Side chain changes in a minibinder against a TetR-type protein

The starting design is a helical minibinder of 91 residues that rests its first two helices, and the loop between them, against a largely helical patch of an HTH tetR-type domain-containing protein. All structures here are computed models of the pair, and every outcome is a prediction drawn from them, not a measurement.

Target sequence: MDVRTQMLEAAEALLDASPDRDIATRAVCEAVGVGAPMLYRLFGDKNGLLSAVVDYGFERYLSTKRAAEPSADPVTDLRTGWDTHVAFARAHPAVYRLMFSPSFSAVPNAAAEAMGLLREVLVRCAEAGRLRVDPDTAAQVIMATNIGVALNLVTQSETYTDPELSHRVRDAVHASLLTEAPSPAQHDGAASVLQLAARLRADQPEALTPAETALLLEWLDKLAR

Starting binder sequence: SLEEIIGANFLKSAEYFLIKLKEQLARKGKSMKDVSDSMFDQIMDAFVALFRKFEKLLGTNLELAKQVVPDLFEMSDDPEELVDNIRNYFN

Here is the predicted structure of the unmutated complex.
């Protein structure tokens, strides 16, 4: 493992151990066994070190998300993804605060990738006829609420003491975005429209030209509003 | 490589700066342990900001930077004055 990665892991461990969430660059250097000039050469300044710790945290988080294999049930995949996010926050509370802090929150490229992976699961939900709103809207609702729950659990643990809080919010959010399993007595026009649109985007039908498919998608998008 | 040469200039300059800081503290009967972690981080952040100003002013000609940077560090014995003197050198 190279010196740069050793410093990132040392800095993360010191952040997790520190009640005030501050680290000393000398403590990082001592943990790795190198001088301060090397740390500053690699990271530029203390803020550069902290930014690199955040990037490293996102890469580990995304590695877990990328490794998840789709199951036969995209709704189950959606619930698992929510729980994995909260589990990461609980395992890495200091790093998670830095990754998702509103006080310095630019949307990094890694956050955009996390949103994209969630959207892919939601497209599969739409293809299954289970989604009431378009996948982009659903992804925003899920990510915003999931981050809100995770941040409160790690930063305000004295106020947010319910051990089932994450599951309660997840279930309420999913109930607002998903339909129940189909039955002959139930009809959800928006879900049916979104399902057809998602399937047309996934696989160009032989019966239609690409121009005809594009026009149909335009009409379906208008109907799903 | 260019990255190795730039890295070596920074490392040399930062090591020299720290040696002078240690010498100044020792003249007062103190050591680096008497510098708080917060103050150390602030000192190093300030030093790096000045080093970056040197690189920007000297351009990308590494041969010139290698000639000038060591001479700039011979201008002062006091790390706090060194920071101020370097900051004012290019004004």
């Amino acid at each position: 493992m190279d010196v740069r990665t050793q410093m990132l892991e040392a800095a993360e461990a010191l952040l997790d151990a520190s009640p005030d969430r501050d680290i000393a660059t000398r403590a990082v250097c001592e943990a790795v066994g190198v001088g301060a000039p090397m740390l500053y050469r690699l990271f530029g300044d203390k803020n550069g070190l902290l930014s690199a710790v955040v990037d490293y945290g996102f890469e580990r988080y995304l590695s877990t998300k990328r490794a998840a294999e789709p199951s036969a049930d995209p709704v189950t995949d959606l619930r698992t993804g929510w729980d994995t996010h909260v589990a990461f926050a609980r395992a890495h509370p200091a790093v998670y605060r830095l990754m998702f802090s509103p006080s310095f929150s630019a949307v990094p490229n890694a956050a955009a990738e996390a949103m994209g992976l969630l959207r892919e699961v939601l497209v599969r939900c739409a293809e299954a006829g289970r989604l009431r709103v378009d996948p982009d809207t659903a992804a925003q609702v899920i990510m915003a609420t999931n981050i809100g729950v995770a941040l409160n659990l790690v930063t305000q643990s004295e106020t947010y003491t319910d051990p089932e809080l994450s599951h309660r919010v997840r279930d309420a959010v999913h109930a607002s975005l998903l339909t129940e399993a189909p039955s002959p007595a139930q009809h959800d026009g928006a879900a049916s429209v979104l399902q057809l649109a998602a399937r047309l985007r996934a696989d160009q039908p032989e019966a239609l030209t690409p121009a005809e498919t594009a026009l149909l998608l335009e009409w379906l998008d208008k109907l799903a509003r | 490589s260019l990255e190795e040469i730039i890295g070596a200039n920074f490392l040399k300059s930062a090591e020299y700066f720290l040696i002078k800081l240690k010498e100044q503290l020792a003249r007062k009967g103190k050591s680096m342990k008497d510098v708080s972690d917060s103050m150390f981080d602030q000192i190093m952040d300030a030093f790096v900001a000045l080093f970056r100003k040197f690189e920007k002013l000297l351009g990308t000609n590494l041969e010139l930077a290698k000639q000038v940077v060591p001479d700039l560090f011979e201008m002062s014995d006091d790390p706090e004055e060194l920071v101020d003197n370097i900051r004012n050198y290019f004004n």

The binder's first helix covers the target's Pro37, Met38, Tyr40 and Arg41, while the loop's backbone hydrogen bonds to target Arg26. The second helix runs from the target's Ala24, Thr25 and Arg26 across to its Tyr40, Gly44 and Lys46. Each variant is built on and compared with the reference, the best design so far, which at first is the starting design.

What happens when binder Gly7 changes to Lys? This first-helix glycine only grazes target Arg41. The variant ranks lower, and the model cannot place it reliably. A long, positive side chain may crowd or repel the arginine.

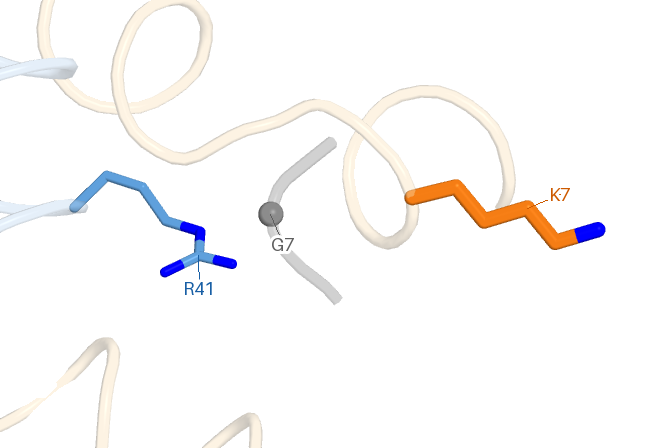
Gly7 to Lys is overlaid on the reference pose near target Arg41, with the old side chain in gray, the new one in orange and target residues in blue. The close-ups each come from a single predicted structure, whose polar contacts are dashed; the description keeps to bonds found in a majority of the models.

How does binder Phe10 to Trp fare? The phenylalanine, in the first helix, lies against the target's Pro37, Tyr40 and Arg41. The variant ranks about the same, so the reference stays. Tryptophan keeps those contacts and adds a hydrogen bond to the backbone of Pro37. There seems to be room for a larger ring, but the extra bond brings no evident gain.

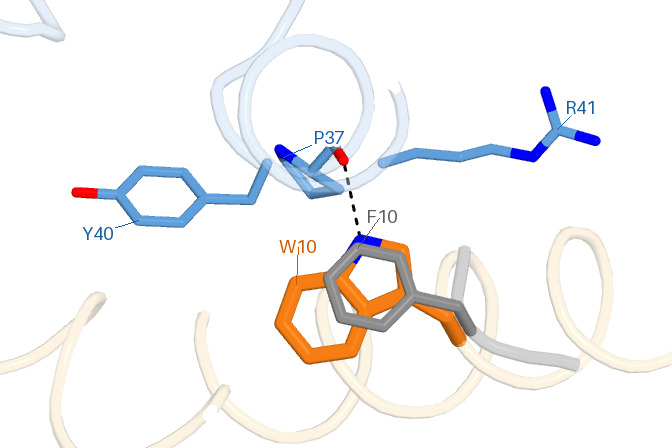
Phe10 to Trp is shown with target Pro37, Tyr40 and Arg41.

What does binder Asp37 to Met do? Early in the second helix, this aspartate touches target Ala24 and forms a salt bridge with target Arg26. The mutation is computed to be strongly unfavorable. No dependable pose emerges, probably because neutral methionine cannot pair with the arginine's charge.

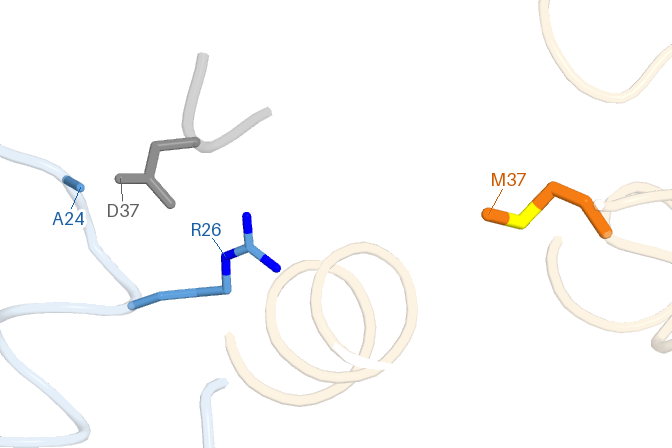
Asp37 to Met is overlaid on the reference pose beside target Ala24 and Arg26.

And binder Phe40 to Arg? This second-helix ring rests on the target's Arg26 and Ala36. The variant ranks far lower, with no settled placement. A likely reason is that it removes a flat, nonpolar surface and puts a positive charge next to that of Arg26.

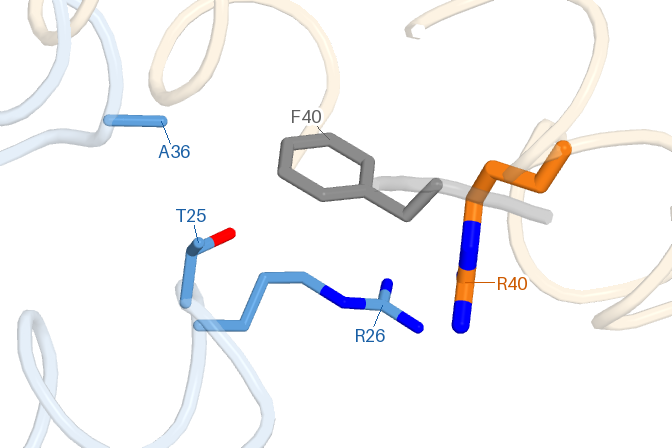
Phe40 to Arg is overlaid on the reference pose with target Thr25, Arg26 and Ala36.

What follows from binder Asp41 to Tyr? From the second helix, the aspartate hydrogen bonds to the backbone and side chain of target Thr25 and makes a salt bridge with target Lys46. By the model, the variant is far less likely to bind, and its pose is uncertain. A bulky, uncharged ring presumably cannot reproduce the carboxylate's compact polar network.

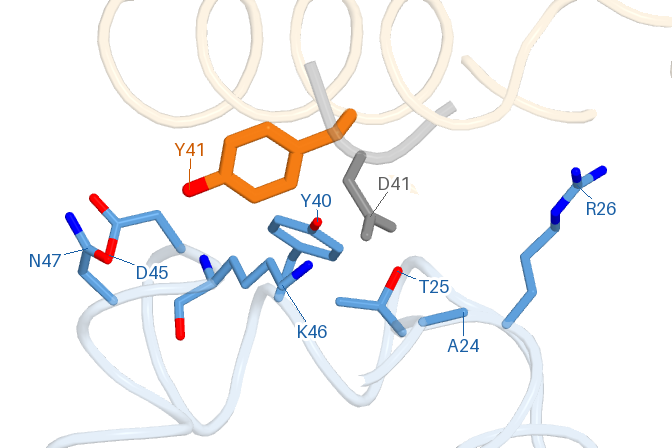
Asp41 to Tyr is overlaid on the reference pose among target residues including Thr25, Tyr40 and Lys46.

Where does binder Met44 to Val rank? The methionine reaches from the second helix to target Tyr40. This variant falls far below the reference and has no trustworthy pose. Valine may be too short to reach the ring, and its branching next to the backbone suits a helix less well.

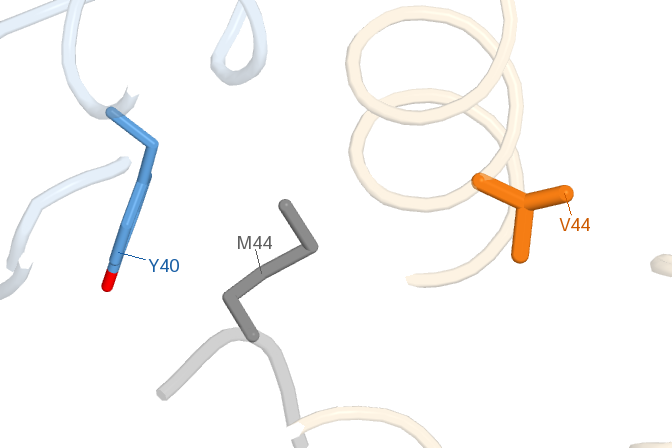
Met44 to Val is overlaid on the reference pose next to target Tyr40.

How about binder Phe40 to Met? In the reference, the phenylalanine lies over target Arg26 and Ala36. The mutation is computed to be very unfavorable, leaving the binder's placement in doubt. Since methionine and arginine both fare badly, the position seems to need the ring's shape, beyond simply being nonpolar.

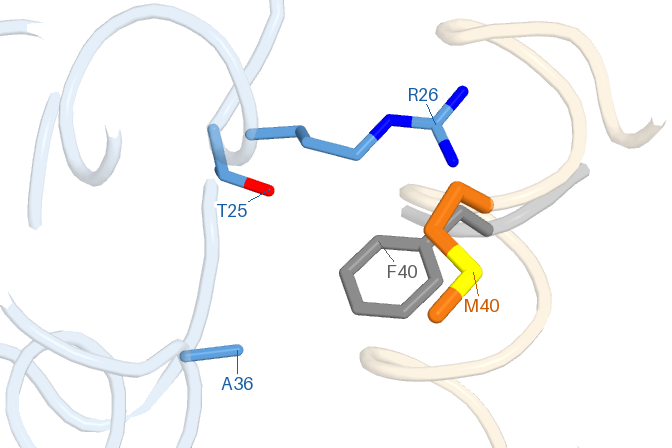
Phe40 to Met is shown with target Thr25, Arg26 and Ala36.

What is the effect of binder Leu11 to Trp? The leucine, in the first helix, sits against the target's Pro37, Met38 and Arg41. The variant ranks lower. Tryptophan touches the same residues, so the contacts do not explain the drop, though its bulk may fit less comfortably.

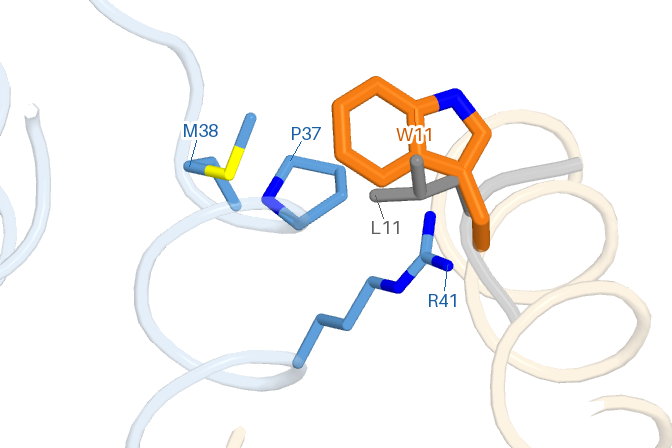
Leu11 to Trp is shown with target Pro37, Met38 and Arg41.

What if binder Asp37 changes to Ile? The aspartate contacts target Ala24 and pairs with target Arg26. The model makes this variant much less likely to bind and finds no convincing pose. Branched isoleucine and flexible methionine give similar results, which points to the lost negative charge as the cause.

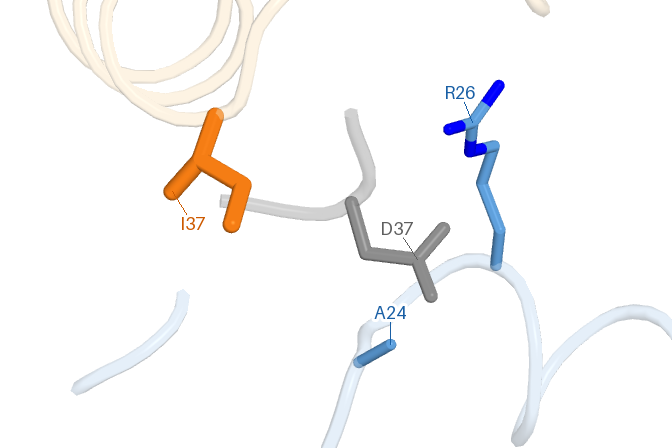
Asp37 to Ile is overlaid on the reference pose beside target Ala24 and Arg26.

How does binder Asp45 to Leu compare? This second-helix aspartate hydrogen bonds to the backbone of target Lys46. The variant ranks far lower and cannot be positioned with confidence. Leucine's side chain cannot form that bond, and may cover a polar backbone group while leaving it unpaired.

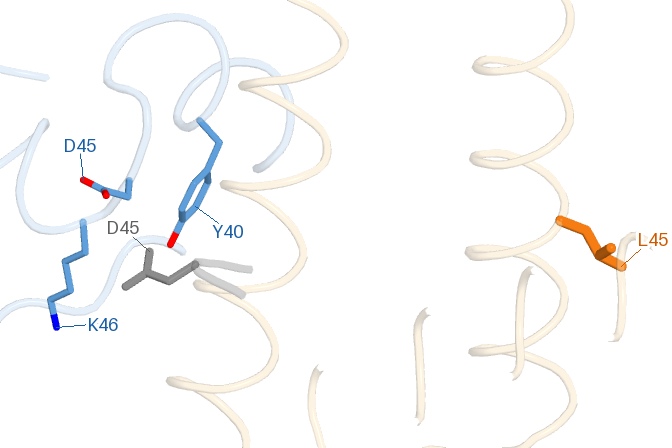
Binder Asp45 to Leu is overlaid on the reference pose with the target's Tyr40, Asp45 and Lys46.

What comes of binder Val48 to Ser? Farther along the second helix, the valine leans on target Tyr40. The variant ranks higher and becomes the reference, so Ser48 is carried forward. The serine hydrogen bonds to the backbone of target Gly44. Nearby, the backbone of binder Asp41 gains a hydrogen bond to target Tyr40, and binder Asp45 comes into contact with the target's Tyr40 and Asp45. A small hydroxyl side chain appears to suit the backbone of this target loop and may let the helix settle closer.

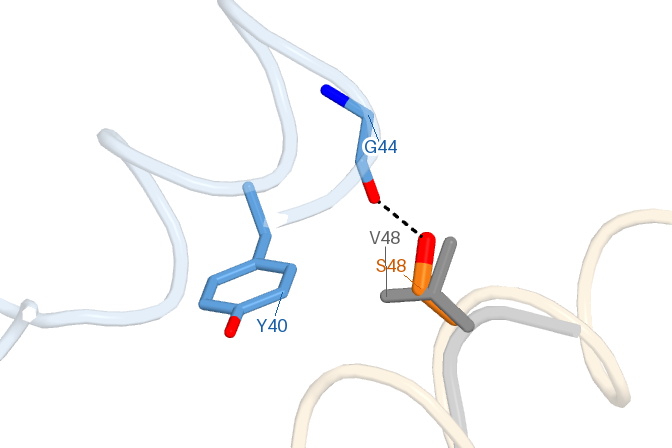
Val48 to Ser is shown with target Tyr40 and Gly44.

What does the model make of binder Met44 to Ile? The methionine's partner is target Tyr40. The mutation is computed to be highly unfavorable, and no reliable pose results. Isoleucine is about methionine's size but branches early, like valine, suggesting that a long, unbranched chain is what fits here.

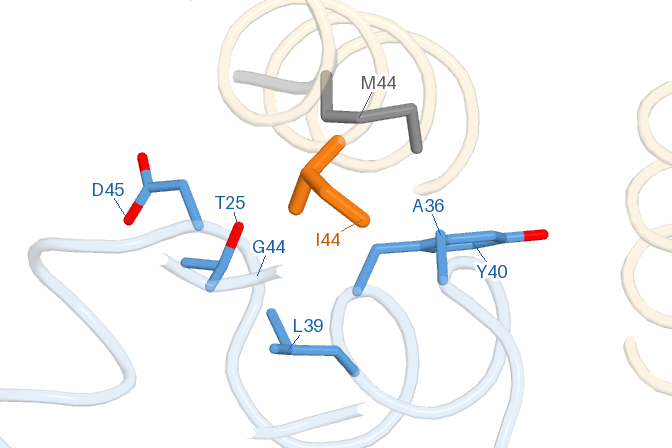
Met44 to Ile is shown among target residues including Ala36, Leu39 and Tyr40.

How does binder Pro70 to Asp turn out? The proline lies in the fourth helix and has no lasting contact with the target. The variant is more likely to bind, by the model, and becomes the reference, carrying Asp70 along with Ser48. The aspartate makes no lasting contact either. Elsewhere, binder Phe10 loses touch with target Pro37, and the backbone of binder Asp41 loses its bond to target Tyr40. These changes do not explain the gain. Replacing proline might steady the helix, or the added negative charge might complement the site's positive residues from a distance.

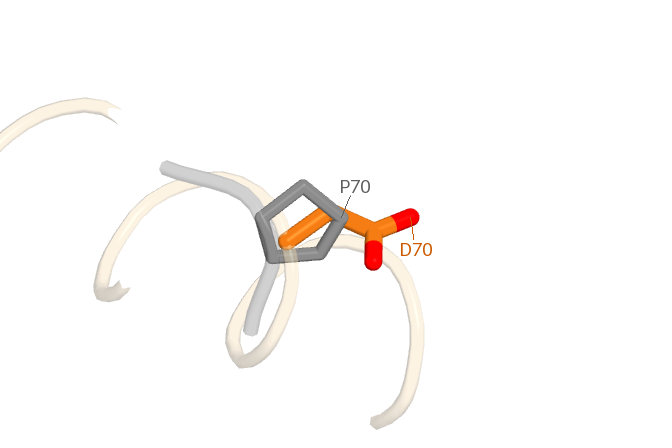
Pro70 to Asp is shown with no target residue near enough to draw.

What happens with binder Phe10 to Tyr? In the current reference, the ring touches target Tyr40 and Arg41. The ranking is essentially unchanged, and Phe10 stays. Tyrosine keeps the same partners, while binder Ser48 loses its contact with target Tyr40 and its bond to target Gly44. Together with the tryptophan variant, this suggests that position 10 accepts various aromatic rings. It also cautions against crediting the serine's benefit to its hydrogen bond alone.

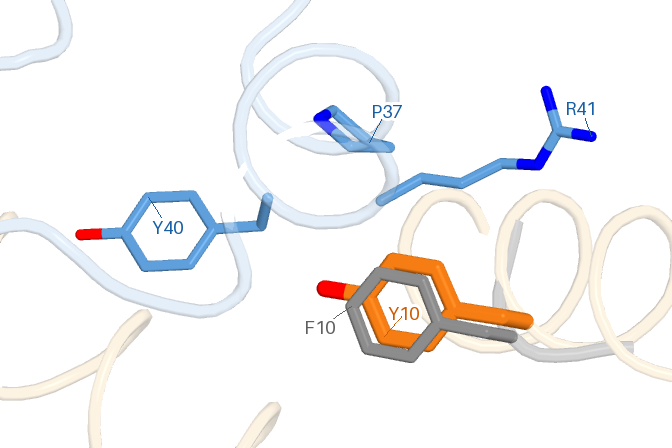
Phe10 to Tyr is shown with target Pro37, Tyr40 and Arg41.

Where does binder Ser48 to Asn stand? The serine touches target Tyr40 and hydrogen bonds to the backbone of target Gly44. The variant ranks lower, so Ser48 stays. Asparagine keeps these interactions and also presses against Gly44, but binder Arg52 loses its own hydrogen bond to that glycine's backbone. The larger side chain may be displacing its neighbor.

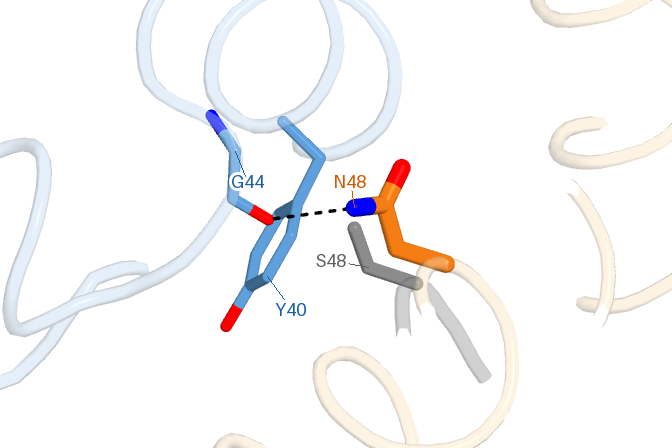
Ser48 to Asn is shown with target Tyr40 and Gly44.

The best design overall combines Val48 to Ser with Pro70 to Asp. It ranks far higher than the start, and its interface is predicted with confidence.

Final binder sequence: SLEEIIGANFLKSAEYFLIKLKEQLARKGKSMKDVSDSMFDQIMDAFSALFRKFEKLLGTNLELAKQVVDDLFEMSDDPEELVDNIRNYFN

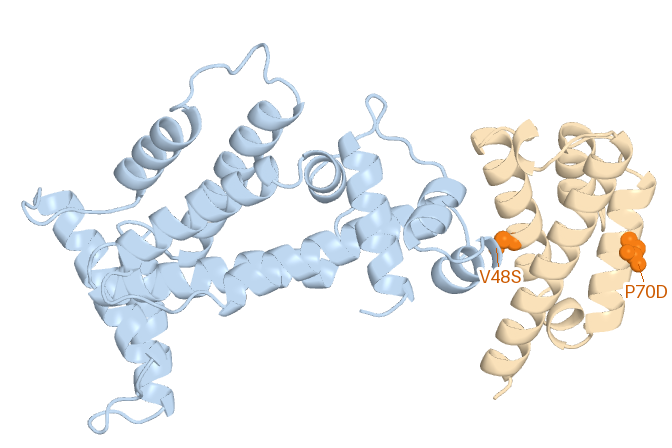
The whole final complex is shown with the target in pale blue, the binder in pale orange and the changed side chains, Ser48 and Asp70, as orange spheres.

So what does this target want from a binder? The predictions favor an interface carried by the binder's second helix, with aspartates at 37, 41 and 45 facing the target's Arg26, Thr25 and Lys46. Between them, they favor a phenylalanine ring at binder position 40, over target Arg26 and Ala36, and a long, unbranched methionine at 44, against target Tyr40. Small, polar serine is preferred at binder position 48, beside Arg52, which in the final model bonds to the backbone of target Gly44 and forms a salt bridge with target Asp45.

On the binder's first helix, the predictions accept any of the three aromatic residues at 10 and prefer leucine to tryptophan at 11. Away from the interface, they prefer aspartate to proline at 70. They weigh most heavily against swapping the interface aspartates for hydrophobic or aromatic residues, removing the ring at 40, or placing valine or isoleucine at 44, and less heavily against lysine at 7 or asparagine at 48.